A surface that interleaves hydrocarbon with polar groups poses a double problem: a binder must cover the nonpolar patches while replacing the water it strips from hydroxyls, charges and exposed backbone. GpW protein from Alphaproteobacteria presented such a surface across its helices and adjoining loops. All structures and binding effects described here were model predictions, and experiments might show otherwise.

The target sequence was: MAIPATELETLRDELVRSRAQGLRVVMYEGHRTEYATDAEMAAAIADLDRRIAAAGSARPRTIAFTSSKGL

The starting design, a 94-residue minibinder, was: SEIINIVKNNLKLGERVLKIPVNSPEAKRKKKNLSKAAKDLESIAKKLEKAGGDEKLKKKLIKEIQKAMQNFLSKLAAAILAILAAEDAAAAHQ

Structure prediction before any mutation:
């Protein structure tokens, strides 16, 4: 509630960049190590995406809300 | 260098997350864990900046950065999730 949708969008975009940069660090100079944190980063990004969609950043589907299910 | 720039950009994101106000004890604890991980990562990056041409030291510090970066990213994700969960709890009780 206290975090505006624009801040959520900014945080999400920065986290996507951070996840990609984490992979580059793990793979630096061909040294392969396990990237154990990728799933945790993906979960945080997915949570942000759900909240951004709930805040109305995605197009509302109110008129098609129930039409494709239960028929 | 590329790895140092990546670390610095991620530390800036960590600072942004640490500035998000929270009242939840769980979110506060996750932010404290993030702050510690950020300080550890920053310390190693500063050592790498000062390593000069000492290639043996640089290889050691790069391995340390790889470990500290993973720990930092884990704590960053945990802090963000806890902050967002605290927002849900606050909304439910408002």
């Amino acid at each position: 509630m206290a975090i505006p949708a624009t801040e959520l969008e900014t945080l999400r975009d920065e986290l996507v960049r951070s996840r990609a940069q984490g992979l580059r660090v793990v793979m630096y100079e061909g040294h392969r190590t396990e990237y154990a944190t990728d799933a945790e980063m993906a979960a945080a990004i997915a949570d942000l995406d759900r909240r951004i969609a709930a805040a109305g950043s995605a197009r509302p589907r109110t008129i098609a809300f129930t039409s494709s299910k239960g028929l | 260098s590329e790895i140092i720039n990546i670390v610095k950009n991620n530390l800036k994101l960590g600072e942004r997350v640490l500035k998000i106000p929270v009242n939840s004890p769980e979110a506060k604890r996750k932010k404290k864990n993030l702050s510690k991980a950020a300080k550890d990562l920053e310390s190693i990056a500063k050592k790498l900046e000062k390593a000069g041409g000492d290639e043996k030291l640089k290889k050691k510090l790069i391995k340390e950065i790889q470990k500290a970066m993973q720990n930092f990213l884990s704590k960053l994700a945990a802090a963000i999730l806890a902050i967002l969960a605290a927002e849900d709890a606050a909304a439910a009780h408002q």

The binder met the target through its first and third helices. Each trial was compared with the parent sequence, the best design up to that point, and mutations were carried forward only where stated.

In the first trial, the binder bearing p.Asp40Glu was predicted to engage the target about as tightly as the parent sequence. Neither acidic side chain made lasting contact from this position in the second helix, which probably explained the indifference.

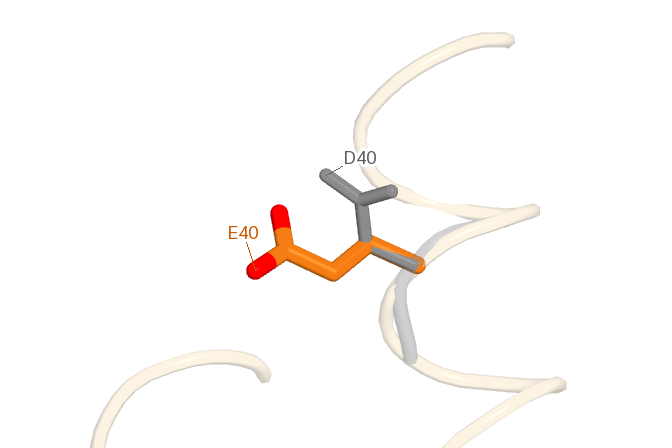
Binder mutation p.Asp40Glu, with the old side chain gray and the new orange; target residues, blue in close-ups, were too distant to draw. Here and below, any dashes link polar atoms that lie close in one sampled model; the description keeps to bonds found in a majority of the models.

Next came p.Glu87Ala, which neither raised nor lowered predicted affinity appreciably. The glutamate, late in the third helix, had rested against target Ala2 and Ile3, whereas alanine reached only Ile3. Its carboxylate therefore seemed dispensable.

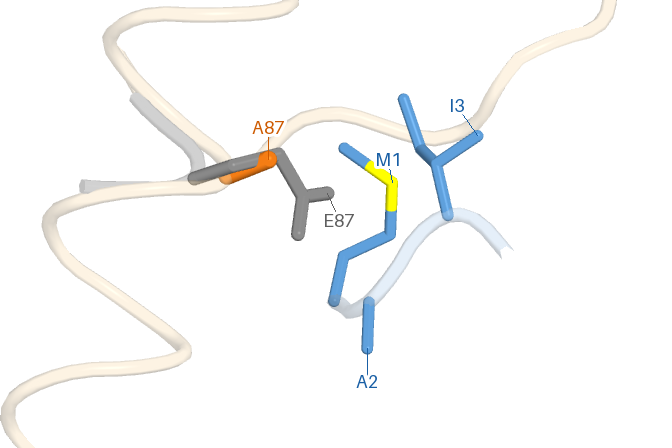
Mutation p.Glu87Ala beside target Met1, Ala2 and Ile3.

The consequence of p.Leu84Arg/p.Glu87Met was greatly weakened binding in the model. Binder Leu84 had lain against target Asp47, Leu48 and Arg51. Arginine formed a salt bridge with Asp47 but lost Leu48 and brought positive charge close to Arg51, while the methionine retained only target Ile3. Repulsion and lost nonpolar contact were plausible causes, although neither mutation was tested alone.

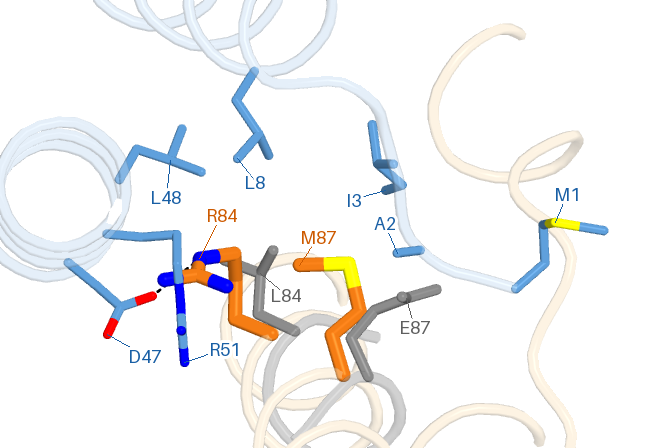
Mutations p.Leu84Arg/p.Glu87Met near target Ile3, Asp47, Leu48 and Arg51.

The predicted interaction between the target and the p.Ile20Thr/p.Ala85Pro variant suffered. Threonine gave up the binder loop's faint contact with target Ile3 and Leu11. Proline, replacing an alanine that grazed target Arg51, met Ile3 and made a backbone hydrogen bond to Arg51, but binder Leu84 lost its own. Proline lacks an amide hydrogen and may have distorted the third helix, though the two effects could not be separated.

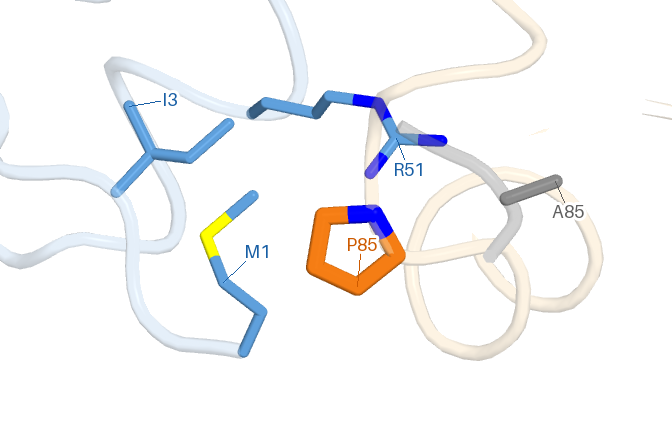
Mutation p.Ala85Pro near target Ile3 and Arg51, with the old binder laid onto the new pose.

Under p.Gln66Tyr, computed affinity went down. From the third helix, the glutamine had hydrogen-bonded to the backbone of target Val25 and Val26. Tyrosine lay against Val25, Tyr28 and Glu29 without those bonds, suggesting that broader coverage could not compensate for leaving that backbone unpartnered.

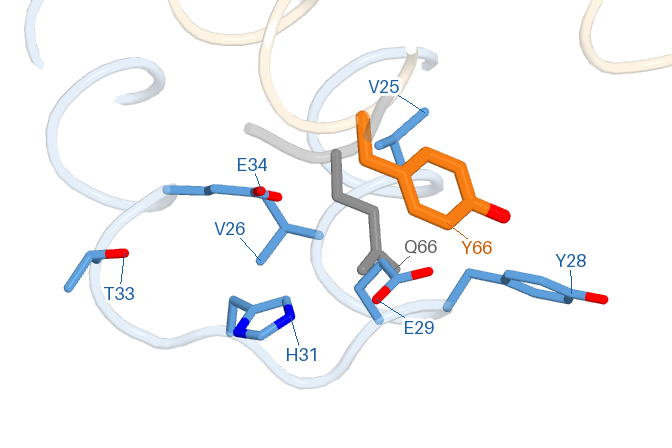
Mutation p.Gln66Tyr among target Val25, Val26, Tyr28 and Glu29.

Introducing p.Leu73Gln raised the binder's predicted affinity, and this variant became the parent sequence. Leucine, midway along the third helix, had contacted target Met41. Glutamine kept that contact and hydrogen-bonded to target Ser18, including its backbone, and to Tyr35 and Thr37. An amide both donates and accepts hydrogen bonds, which apparently suited this hydroxyl-rich pocket.

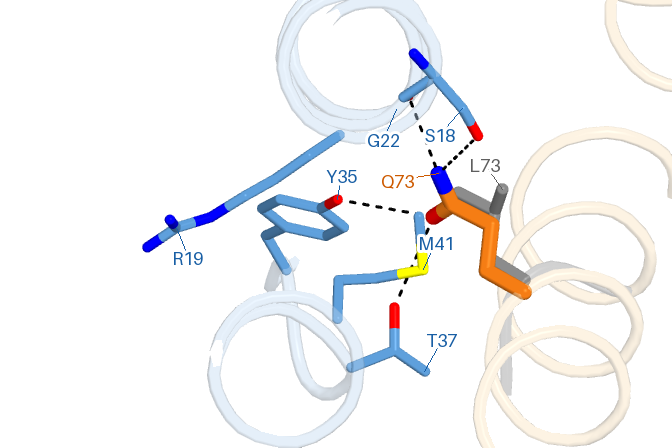
Mutation p.Leu73Gln among target Ser18, Tyr35, Thr37 and Met41.

The binder bearing p.Ile3Val was expected to hold the target about as tightly as the parent sequence. Shortening this side chain at the start of the first helix preserved contact with target Tyr28 and relinquished Val25, seemingly at little cost.

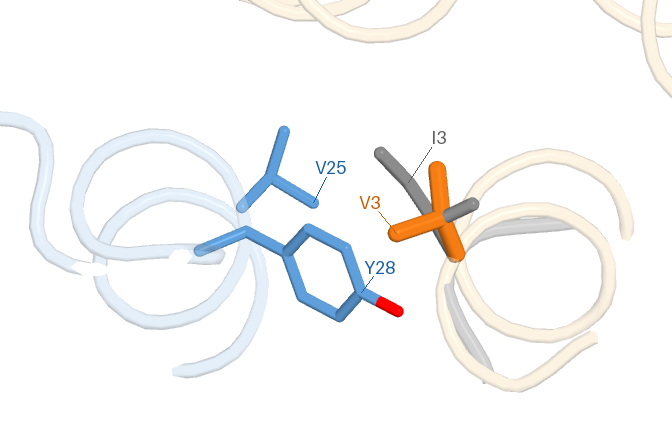
Mutation p.Ile3Val beside target Val25 and Tyr28.

The following trial combined p.Gln73Pro/p.Leu84Phe, and predicted affinity was sharply lowered. The binder could not be placed reliably, so no new contacts could be interpreted. Proline necessarily removed the amide that had bonded to target Ser18, Tyr35 and Thr37 and could have kinked the helix; phenylalanine might also have crowded target Leu48 and Arg51.

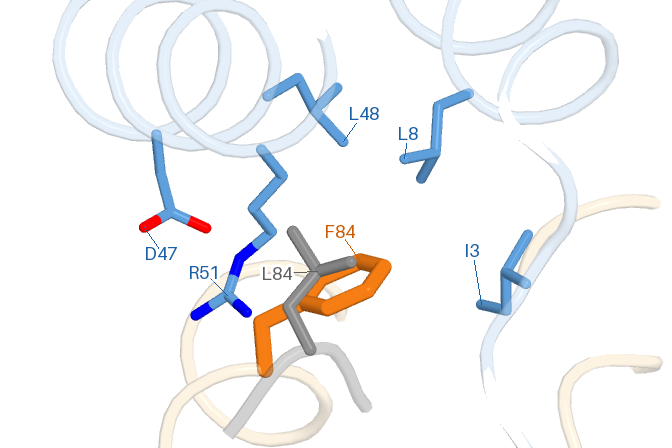
The p.Leu84Phe mutation near target Asp47, Leu48 and Arg51.

The modelled consequence of p.Ile3Trp/p.Ser74Lys was weakened binding. Tryptophan covered target Val25 and Tyr28, as isoleucine had. Lysine lay against target Thr37 and Glu40, losing the serine's hydrogen bond to Glu40 without forming a salt bridge. Binder Gln73 also lost its bonds to Tyr35 and Thr37, so added bulk at either position may have disturbed the polar network.

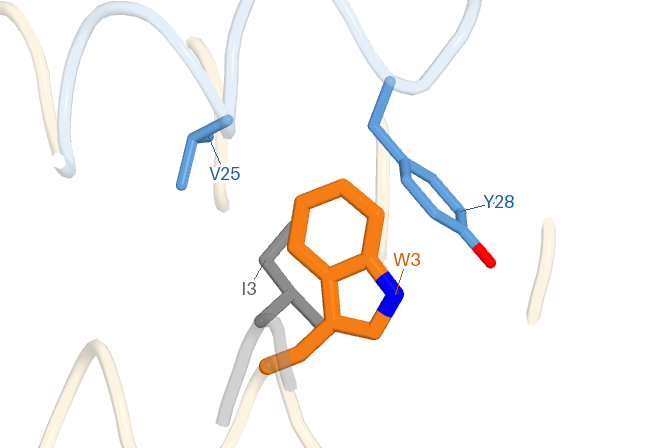
The p.Ile3Trp mutation beside target Val25 and Tyr28.

With p.Leu13Ala/p.Glu87Leu, the predicted interaction suffered severely. Binder Leu13, in the first helix, had covered target Glu14 and Leu15, whereas alanine scarcely reached Glu14. Leucine at 87 kept target Ile3 but lost Ala2 and a hydrogen bond to the Ile3 backbone. The earlier tolerance of alanine at 87 pointed toward the truncation of Leu13, without isolating it.

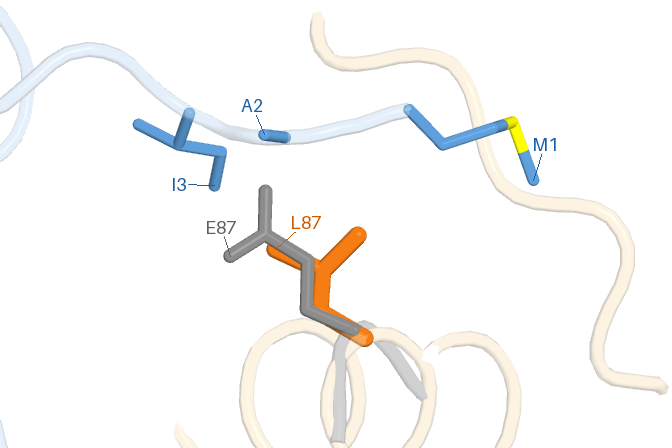
The p.Glu87Leu mutation beside target Met1, Ala2 and Ile3.

Under p.Ala77Val, predicted affinity went up, and the mutation joined Gln73 in the parent sequence. Alanine in the third helix had touched target Glu40 and Met41, and valine extended this contact to Ala44. Its additional methyl groups probably filled a shallow nonpolar hollow, even though binder Ile80 lost contact with target Leu48.

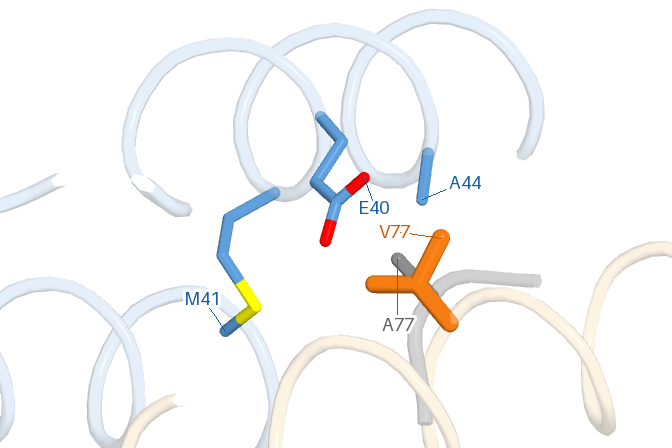
Mutation p.Ala77Val against target Glu40, Met41 and Ala44.

Introducing p.Ile20Leu/p.Ala38Ser kept computed affinity essentially unchanged. In the binder's loop, leucine settled against target Glu7, which isoleucine had only brushed, while position 38 in the second helix remained out of contact. A new salt bridge between binder Arg16 and Glu7 brought no evident benefit.

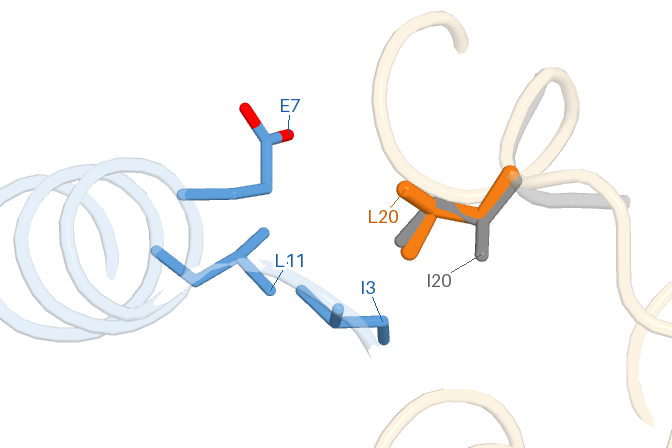
The p.Ile20Leu mutation near target Ile3, Glu7 and Leu11.

The binder bearing p.Gln73Ile was predicted to engage the target less tightly than the parent sequence. Isoleucine contacted target Thr37 and Met41 but could not reproduce the hydrogen bonds to Ser18, Tyr35 and Thr37, and binder Ser74 lost its bond to target Glu40. As with the original leucine, hydrocarbon seemed to leave the pocket's hydroxyls poorly satisfied.

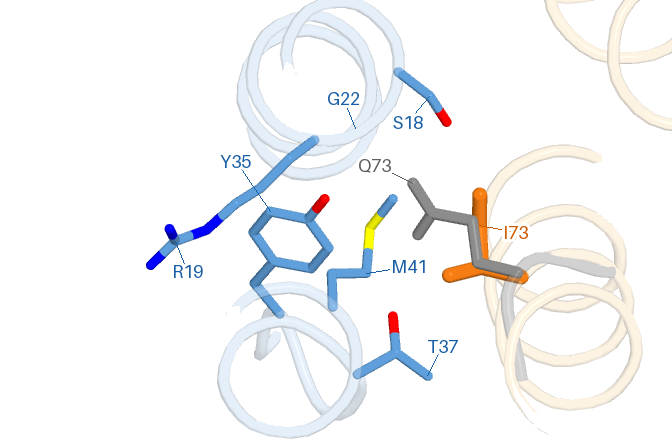
Mutation p.Gln73Ile among target Ser18, Tyr35, Thr37 and Met41.

The next pair, p.Asn10His/p.Met69Leu, raised predicted affinity, and both mutations entered the parent sequence. In the first helix, histidine retained the asparagine's hydrogen bond to target Ser18 and lay against Ser18 and Gln21, no longer bonding to the latter. Leucine, in the third helix, touched target Val25 as methionine had. The flat ring or the less flexible leucine may have fitted better, but the contacts did not settle which.

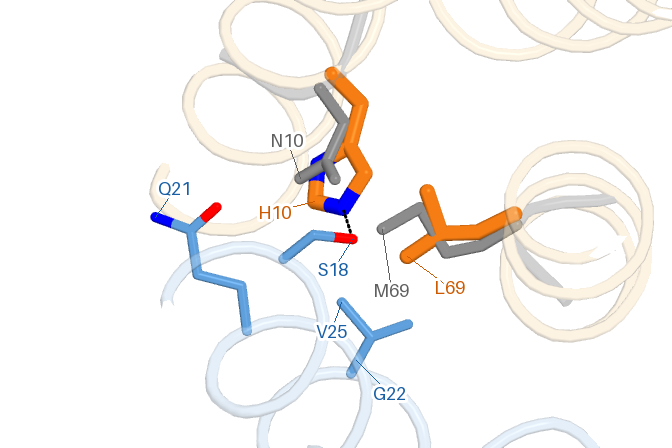
Mutations p.Asn10His/p.Met69Leu near target Ser18, Gln21, Gly22 and Val25.

The predicted consequence of p.Leu81Gln was preserved binding. Leucine in the third helix had rested on target Ala44 and Asp47, whereas glutamine only skimmed Ala44, suggesting that these contacts contributed little.

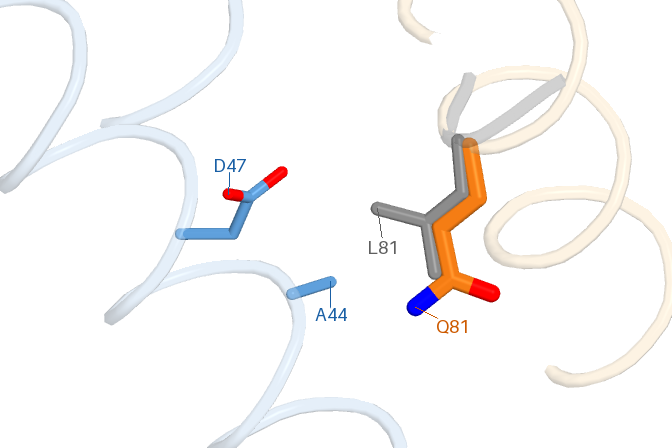
Mutation p.Leu81Gln beside target Ala44 and Asp47.

The modelled interaction between the target and the p.Val77Ala variant suffered. Alanine touched target Glu40 and Met41 but no longer reached Ala44, and binder Gln73 lost a hydrogen bond to target Ser18. The reversion supported the inference that valine filled useful space.

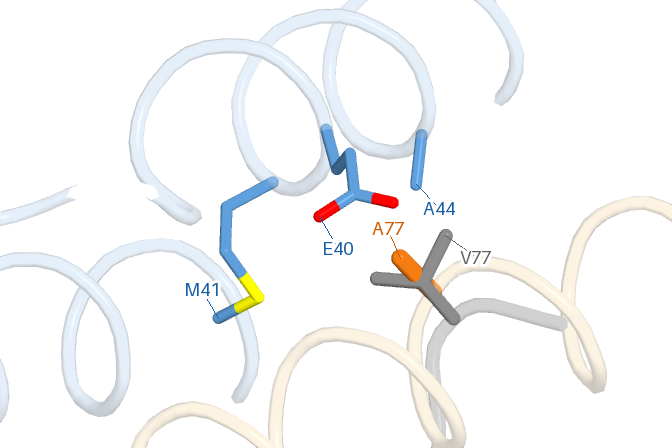
Mutation p.Val77Ala against target Glu40, Met41 and Ala44.

Under p.Lys58Ile, predicted affinity held steady. Neither side chain maintained contact with the target from this part of the third helix, so removing the charge presumably mattered little to the interface.

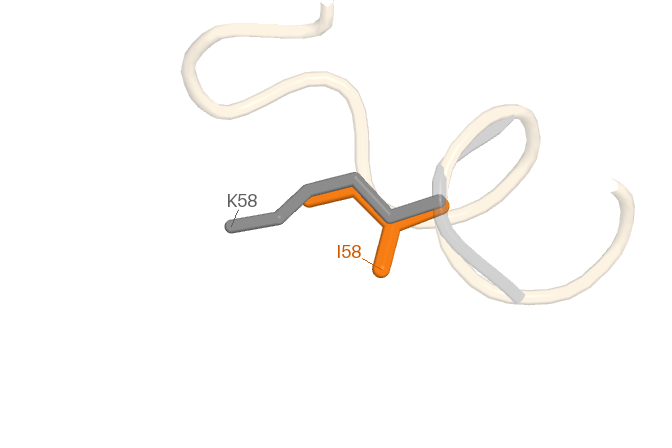
Mutation p.Lys58Ile, with no target residue close enough to draw.

The best design overall carried p.Asn10His/p.Met69Leu/p.Leu73Gln/p.Ala77Val. It was predicted to bind far better than the starting design, with a confidently modelled interface.

Its sequence was: SEIINIVKNHLKLGERVLKIPVNSPEAKRKKKNLSKAAKDLESIAKKLEKAGGDEKLKKKLIKEIQKALQNFQSKLVAAILAILAAEDAAAAHQ

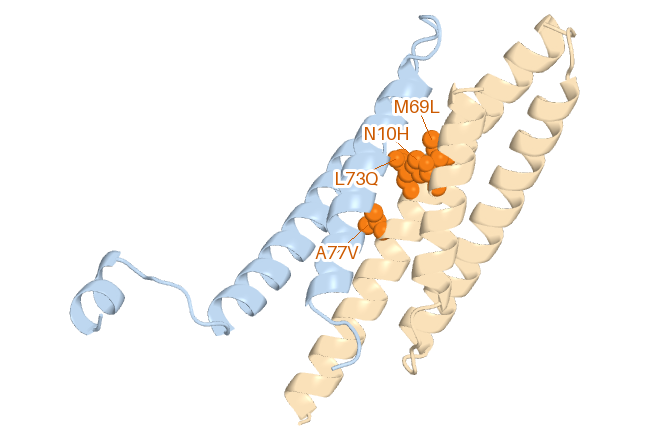
The final complex, with the target pale blue, the binder pale orange and the side chains that differ from the start as orange spheres.

The predictions favored a binder with polar side chains at the center of its third helix and closely sized nonpolar ones around them. The clearest preferences were glutamine at 73 for the hydroxyls of target Ser18, Tyr35 and Thr37, glutamine at 66 for the backbone near target Val25, and valine at 77 for target Met41 and Ala44. His10 and Leu69, facing target Ser18 and Val25, were favored as a pair. Paired mutations also argued, less directly, for keeping leucine at 13 and 84 and a small hydrogen-bonding residue at 74 opposite target Glu40. Binder positions 3, 81 and 87 tolerated some loss of contact, and 38, 40 and 58 lay outside the interface. The changes to avoid were nonpolar residues at 73, an aromatic ring at 66, alanine at 77 and, more tentatively, proline within the third helix or positive charge beside target Arg51.